Fitting a helical minibinder to a DUF192 protein

A protein surface that mixes hydrophobic and charged groups poses a double problem: a partner must cover the nonpolar side chains without stranding polar groups away from water. The site considered here, on a DUF192 domain-containing protein from Anaerolineae, is such a surface, with phenylalanine, leucine and methionine lying among arginine, lysine and aspartate.

The target sequence is: MNPMSIVEIKNLSRPLHQPLQVAYCKDFGCKLRGLTFRRALAMDEGLLMDNLRESKLDSAIHMMGVFFDLGIIWLGEDLKVIDRQFARRWLSILSPSRPARYILEVHPDRLGEFEIGHEISY

The starting minibinder, 66 residues long, is: RREEIRRQIEEARENAERLREGYREEIERIGGDEGNRIEQLMVYVHYRVKFEVNQERLAELEAELE

Co-folded model of the target and the binder:
């Protein structure tokens, strides 16, 4: 139905410990679903949401219906890391520290591979 | 200074209207009649969370205006 491509995330500032291939999501339907009702998320998979503009409000996330913890990484228009936070399954509602365009959702053990200011490509 | 705060307040108010309209549009798109209740809940939660985040920001901005 809606196109969902897989992209490989690279950290140009620090090589990732292992590959990270995520679903690229820019339409409303896939953003609404996110990772809800999935059974698990592997270390090498995730979701990259693109809001097509920088916004603090549009980059807020919630974990309702998400069955596992996540690492959340916000990227700006320039694909630099703006913020990163741990999200607790079911409970977290999080916003980035500054307006962001992209939201990268990964296994929480991948958070340490990203630092504020790192340059990301996909 | 105060002009930037006023601009951000106006933006937050516009966001509130955009969220209300977006919610209404999405509910209509999924057939707001006897349609899929889980989908209705997901749309509601999505917009409710963003609305609350926006209203908290708006309140902070209004408190800073002096």
């Amino acid at each position: 139905m809606n196109p969902m491509s897989i992209v490989e995330i690279k950290n140009l500032s620090r090589p990732l410990h292992q590959p990270l291939q995520v679903a690229y999501c820019k339409d409303f339907g896939c953003k609404l679903r996110g990772l809800t009702f999935r059974r698990a998320l592997a270390m090498d998979e995730g979701l990259l949401m693109d809001n097509l503009r920088e916004s603090k409000l549009d980059s807020a996330i919630h974990m309702m219906g998400v069955f596992f913890d996540l690492g959340i990484i916000w990227l700006g228009e320039d694909l630099k890391v703006i913020d990163r936070q741990f999200a607790r399954r079911w409970l977290s509602i999080l916003s980035p520290s500054r307006p962001a365009r992209y939201i990268l959702e990964v296994h929480p053990d991948r958070l340490g591979e990203f630092e504020i200011g790192h340059e990301i490509s996909y | 200074r105060r002009e930037e705060i006023r601009r951000q307040i106006e933006e937050a108010r516009e966001n509130a209207e955009r969220l209300r309209e977006g919610y209404r549009e999405e509910i209509e798109r999924i057939g707001g009649d006897e349609g899929n209740r889980i989908e209705q809940l997901m749309v509601y939660v999505h917009y409710r969370v963003k609305f609350e985040v926006n209203q908290e920001r708006l309140a902070e901005l209004e408190a800073e205006l002096e």

All structures and effects on binding described here come from computation, and none is measured. Every mutation is made in the binder, on the running best, and residues belong to the binder unless they are called the target's.

At the start, helix 2 lays Met42 against target Leu32 and Arg33, His46 against target Phe28 and Leu32, and Val45 and Val49 around target His62. Its Lys50 hydrogen-bonds to the target backbone. Helix 1 supplies a salt bridge from Arg18 to target Asp58, and both helices enclose target Leu57, using Asn15, Leu19, Val53 and Asn54.

The Val49Ile + Lys50Ala mutant is predicted to bind the target worse and is dropped. Val49 rests against target His62 and Ile93, while Lys50 bonds to the backbone of target Leu57, Asp58 and Ala60. An alanine side chain cannot make those bonds, and isoleucine needs more room than valine. Either could matter, but the mutant cannot be placed reliably on the target, so its contacts are unknown.

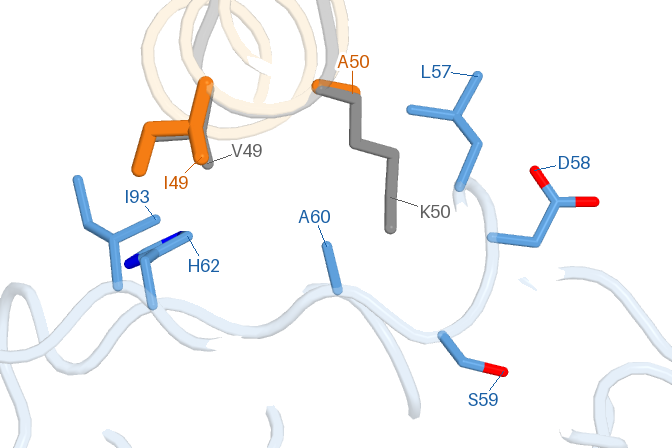
Val49Ile + Lys50Ala laid onto the earlier design's pose, with old side chains in gray, new ones in orange, and target Leu57 to Ala60, His62 and Ile93 in blue. In every panel, a dashed line is a polar contact in that particular model; the text counts only contacts that most of the models share.

It would seem that Met42Leu + Val49Phe + Lys50Asp leaves predicted affinity lower. No dependable complex emerges. Aspartate would offer a negative charge to backbone oxygens that suit lysine's ammonium group, phenylalanine may crowd target His62, and leucine has less reach than methionine toward target Leu32 and Arg33.

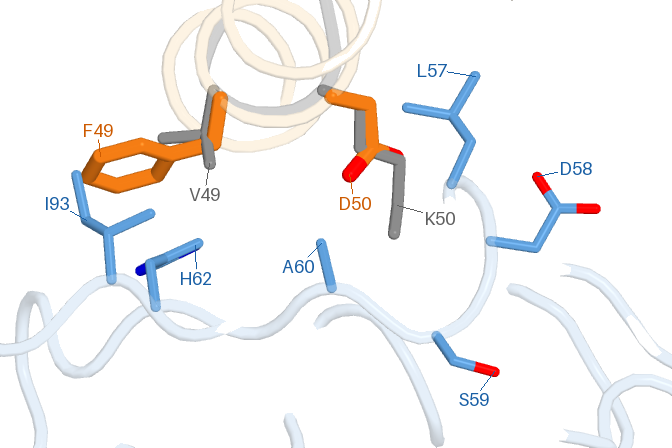
Lys50Asp and Val49Phe superimposed on the earlier pose, beside target Leu57 to Ala60, His62 and Ile93.

Adding Asn15Thr + Met42Lys + Val49Glu is expected to make binding weaker. The binding geometry is uncertain, but charges now replace nonpolar side chains at the interface. Lys42 would lie near the like charge of target Arg33, and Glu49 would have to shed water beside target Ile93. Any effect of threonine next to target Leu57 cannot be separated from these.

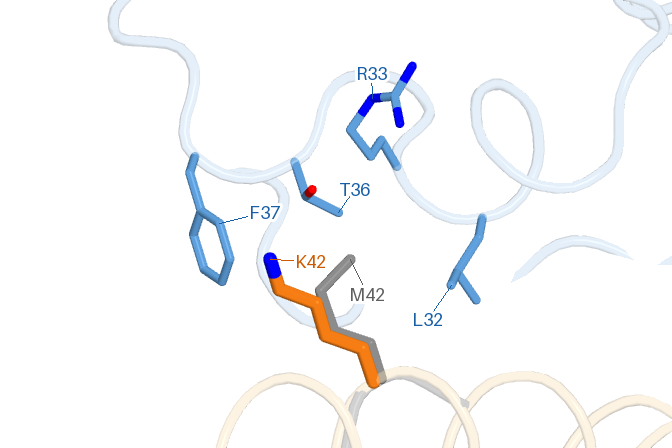
Met42Lys overlaid on the earlier pose, with target Leu32, Arg33, Thr36 and Phe37.

For the Arg18Asp + Val53Met mutant, computed binding shows a loss relative to the running best. Arg18 pairs with target Asp58 but also sits close to target Arg53, so reversing its charge could relieve one repulsion while creating another. Methionine may also be too long for valine's place against target Leu57. Both ideas are inferences, since the mutant has no well-defined position on the target.

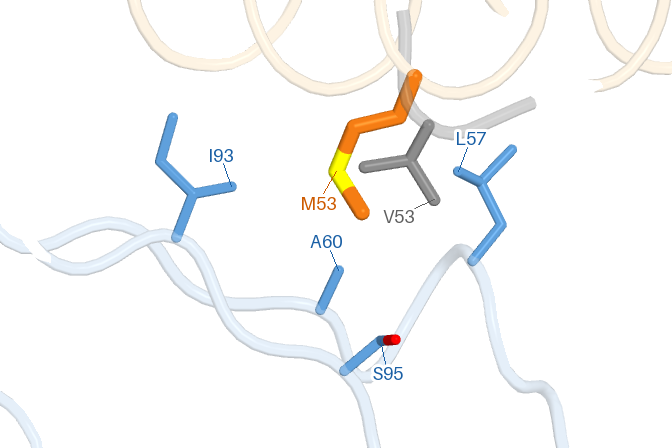
Val53Met among target Leu57, Ala60, Ile93 and Ser95.

Arg18Gln + Glu26Ala reads as a probable loss in predicted affinity. Neutral glutamine cannot keep the salt bridge to target Asp58, and alanine removes most of the side chain that Glu26 lays against target Phe28. Helix 1 plausibly loses its hold at both places, although the modelled complex is too uncertain to show this.

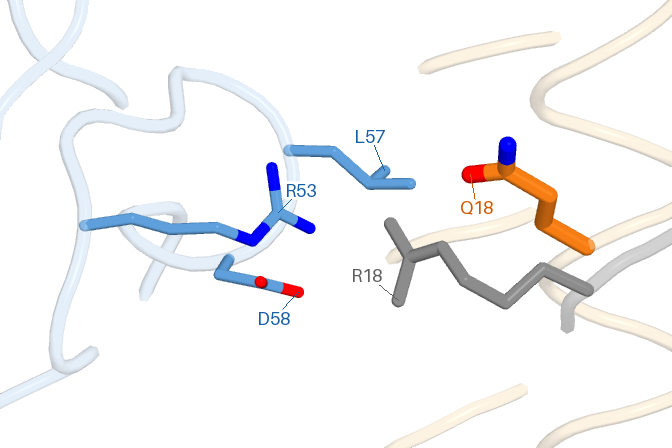
Arg18Gln beside target Arg53, Leu57 and Asp58.

If the binder acquires Glu26Ser + Lys50Arg, the complex is predicted to be less stable. Again its arrangement is unresolved. Arginine keeps the positive charge, but its broad, flat guanidinium group may not fit where lysine meets the target backbone. Serine may equally be too short to reach target Phe28. The starting design remains the running best.

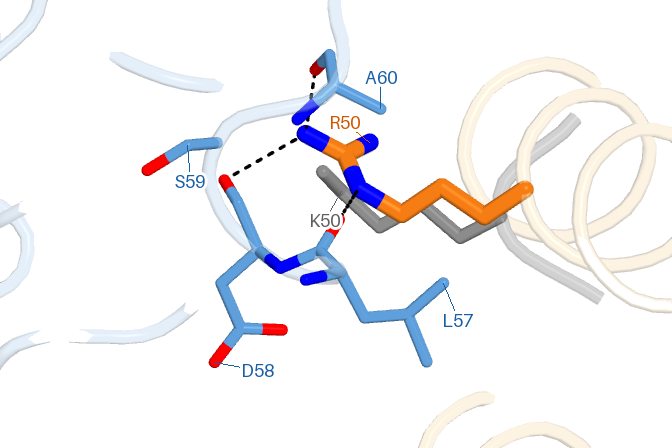
Lys50Arg with target Leu57, Asp58, Ser59 and Ala60.

The Asn15Asp + His46Phe mutant is predicted to bind better and is kept as the running best. Phe46 meets target Phe28 and Leu32 as histidine does, but a ring without polar nitrogens probably suits these hydrophobic neighbors better. Asp15 preserves the contact with target Leu57. Elsewhere, Val43 comes against target Leu32 and Leu19 leaves target Leu57. The gain belongs to the pair, since neither mutation is tested alone.

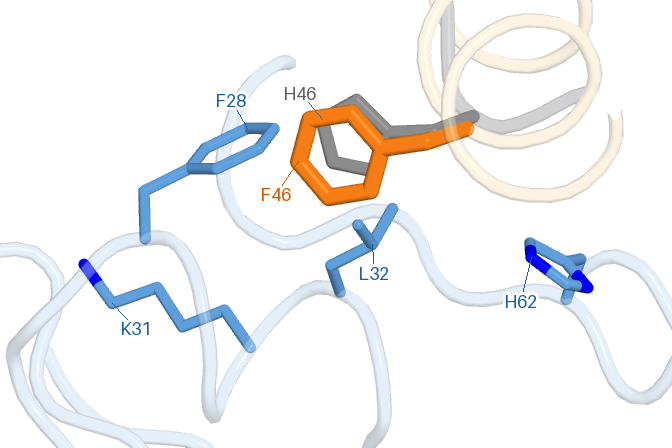
His46Phe among target Phe28, Lys31, Leu32 and His62.

Arg18Asp + Val45Trp appears to leave computed affinity far lower. Val45 sits against target His62 and Met64, where a bulky indole may not fit. The charge reversal near target Arg53 and Asp58 has already appeared in a losing mutant, and without a trustworthy structure the loss cannot be assigned to either change.

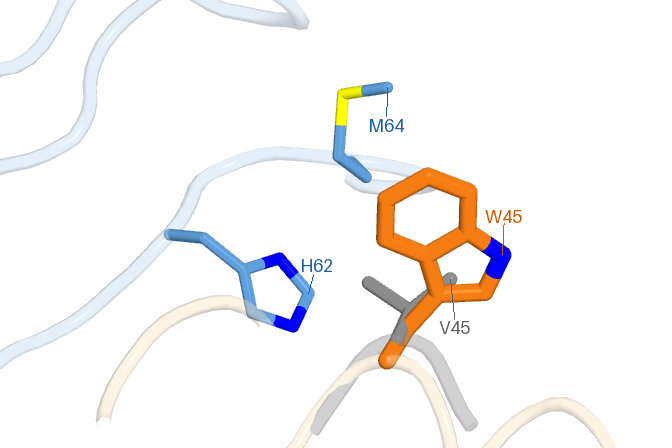
Val45Trp next to target His62 and Met64.

Adding Glu26His + Val43Leu + Val49Ala + Arg57Met should make binding tighter, according to the prediction, and all four are carried forward. His26 stays against target Phe28, and the longer Leu43 reaches that ring as well as target Leu32. Ala49 still touches target His62 and Ile93. Met57 lies along target Lys56, where arginine has no lasting contact and would bring a like charge. Leu19 also returns to target Leu57, and Val53 gains target Ala60 and Ser95. The smaller residue at 49 may let helix 2 settle closer, though the individual contributions are unknown.

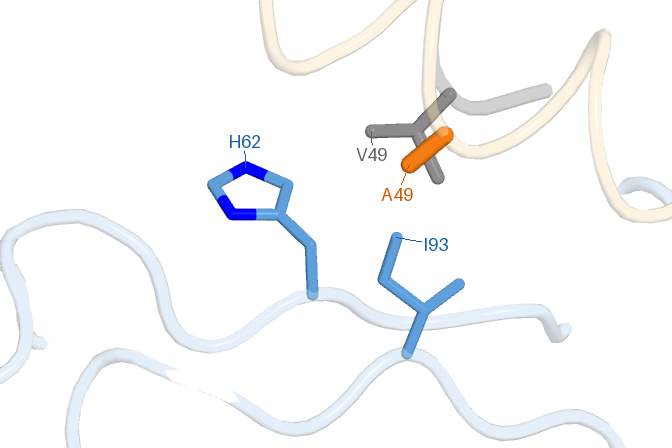
Val49Ala with target His62 and Ile93.

For Asp15Trp + Tyr47Asp + Asn54Tyr, modelled binding shows a large loss relative to the running best. Asp15 and Asn54 both flank target Leu57, and large aromatic replacements could overfill that space. Tyr47 only grazes target Phe28, but aspartate would put a charge beside the ring. No reliable placement is available to distinguish these explanations.

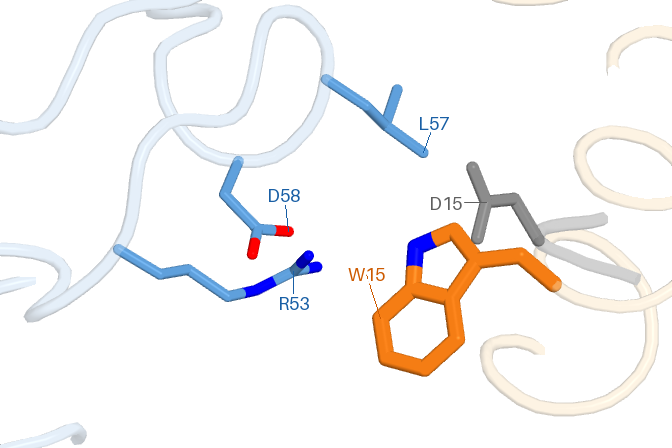
Asp15Trp laid onto the earlier pose, near target Arg53, Leu57 and Asp58.

The likely reading of Val45Lys + Lys50Ala is a large loss in predicted affinity. The binder keeps its net charge but finds no convincing fit. The ammonium group disappears from the position where it has backbone partners on the target and appears against target His62 and Met64, where burying it is presumably costly.

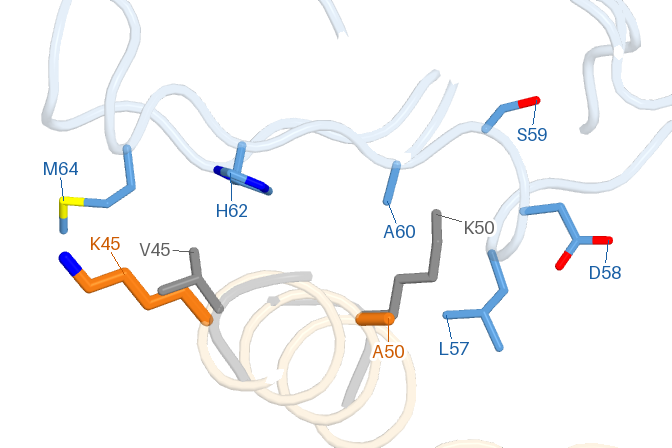
Lys50Ala and Val45Lys superimposed on the earlier pose, with target Leu57 to Ala60, His62 and Met64.

Assuming the binder acquires Gly22Glu + Tyr44Phe + Val45Ile, the complex is expected to be more stable, and this mutant becomes the running best. Only Ile45 steadily touches the target, keeping valine's branched shape while presenting an extra carbon to target His62 and Met64. Glu22 may help indirectly, since glutamate favors a helix more than glycine does, and the contacts suggest no role for Phe44. Lys50 now leans on target Asp58 but loses its bond to the backbone of target Leu57, while Val53 leaves target Ser95.

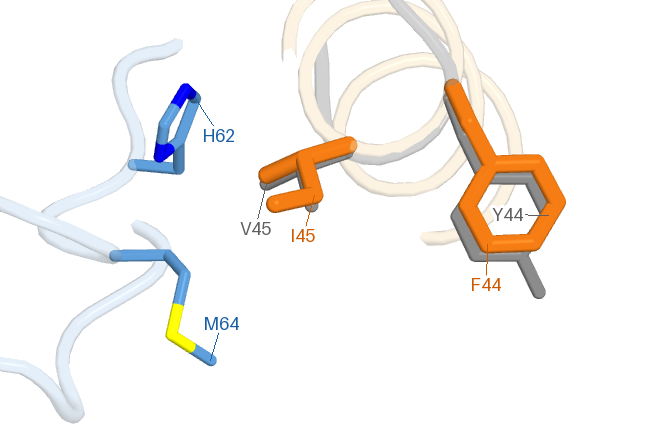
Val45Ile and Tyr44Phe, with target His62 and Met64.

The Arg18Ile + Ile45Met + Met57Leu mutant is predicted to bind far worse and is discarded. Ile18 loses the salt bridge to target Asp58, Met45 keeps target Met64 but leaves target His62, and Leu57 of the binder gives up a light contact with target Lys56. Lys50 regains the backbone of target Leu57 but loses its hold on target Asp58, and Val53 slips off target Leu57. The damage thus seems spread across the interface.

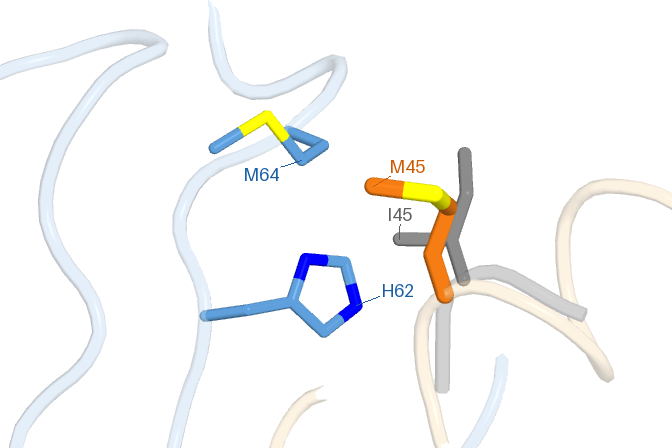
Ile45Met beside target His62 and Met64.

It would seem that Arg1Asn + Glu52Ile leaves predicted affinity higher, and both mutations join the running best. Position 1 makes no persistent contact, and position 52 only brushes target Ile93 with either side chain. Removing a charge from that hydrophobic edge may help, but the contacts do not explain the gain.

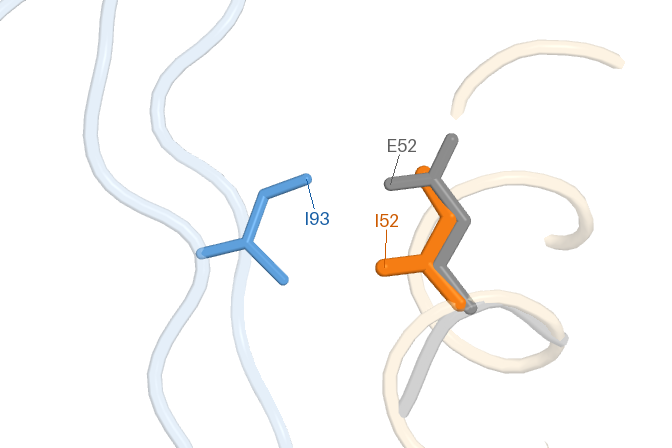
Glu52Ile near target Ile93.

Adding Glu10Ala + Arg37Leu is expected to make little difference to binding, and the pair is not retained. Neither position 10 in helix 1 nor position 37 in helix 2 engages the target steadily, before or after mutation.

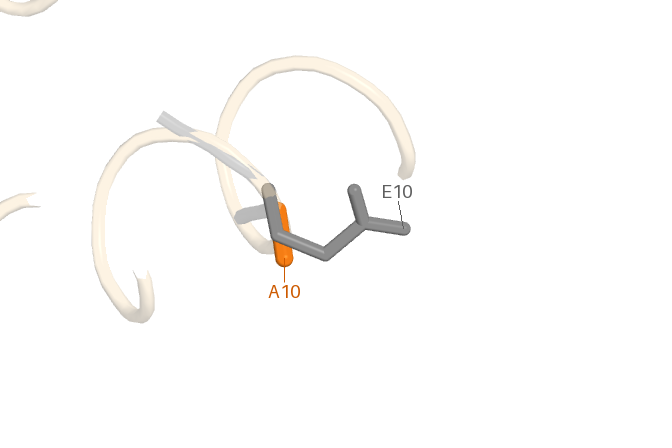
Glu10Ala, with no target residue close enough to be drawn.

For Glu25Arg + His26Arg + Glu64Ala, computed binding is roughly at parity with the running best, which stays unchanged. Positions 25 and 64 make no lasting contact, while Arg26 takes over histidine's place against target Phe28. Glutamate, histidine and arginine all make this contact, suggesting that it depends more on reach than on charge.

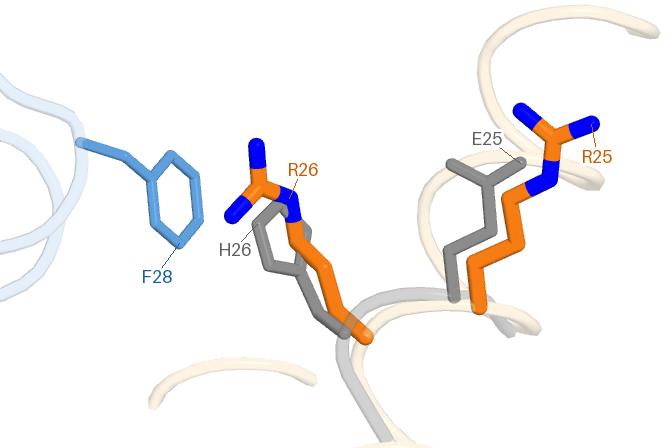
His26Arg and Glu25Arg, with target Phe28.

His26Ala + Ile52Pro probably brings a large loss in modelled affinity. Alanine is unlikely to reach target Phe28. Proline, which lacks a backbone amide hydrogen, may distort helix 2 even from a position that only skims target Ile93. The mutant cannot be positioned with confidence, so both causes remain conjectures.

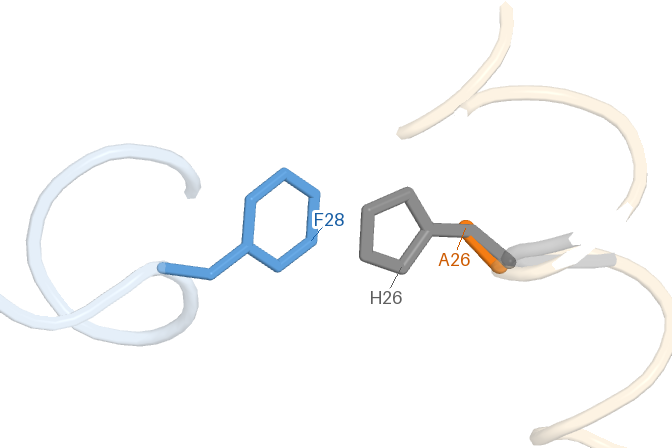
His26Ala beside target Phe28.

If the binder acquires Asp33Ser + Glu56Lys, the complex is predicted to be about as stable as before, and the mutations are left out. Neither loop position 33 nor position 56 in helix 2 holds a target contact. Met57 parts from target Lys56, which suggests that this contact contributes little.

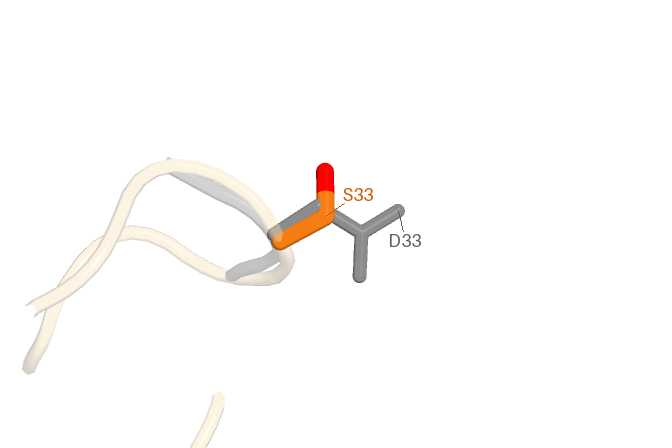
Asp33Ser, with no target residue near enough to appear.

The best design overall is the one completed by Arg1Asn + Glu52Ile, and it is predicted to bind far better than the start, with a confidently modelled interface. It also carries Asn15Asp + His46Phe, Glu26His + Val43Leu + Val49Ala + Arg57Met, and Gly22Glu + Tyr44Phe + Val45Ile.

Its sequence is: NREEIRRQIEEAREDAERLREEYREHIERIGGDEGNRIEQLMLFIFYRAKFIVNQEMLAELEAELE

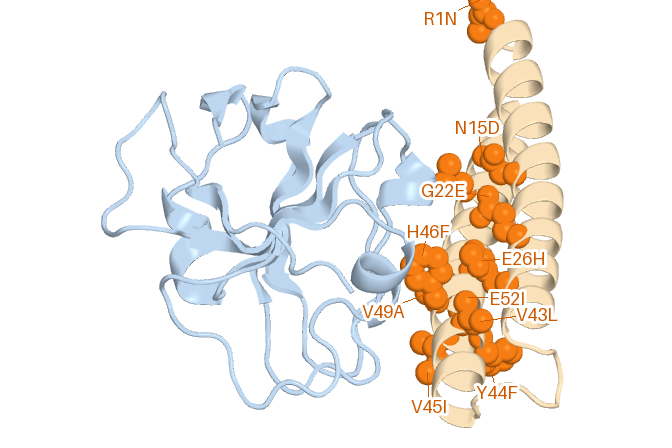
The whole final complex, with the target in pale blue, the binder in pale orange, and side chains that differ from the start as orange spheres.

For this target, the predictions favor a closely fitted hydrophobic face on helix 2. Met42, Leu43 and Phe46 cover the patch around target Phe28 and Leu32, a compact branched Ile45 meets target His62 and Met64, and a small Ala49 faces target His62 and Ile93. Position 26 appears to need enough length to reach target Phe28, while the modestly sized Asp15, Leu19, Val53 and Asn54 surround target Leu57. The favored polar anchors are Lys50, bonded to the backbone of target Asp58 and Ala60, and Arg18, paired with target Asp58. Every mutant that replaces either fares worse, though always in company with other changes. With the same caution, the predictions argue against charges at 42, 45 and 49, larger aromatic residues at 15, 45, 49 and 54, very short side chains at 26, and proline within helix 2.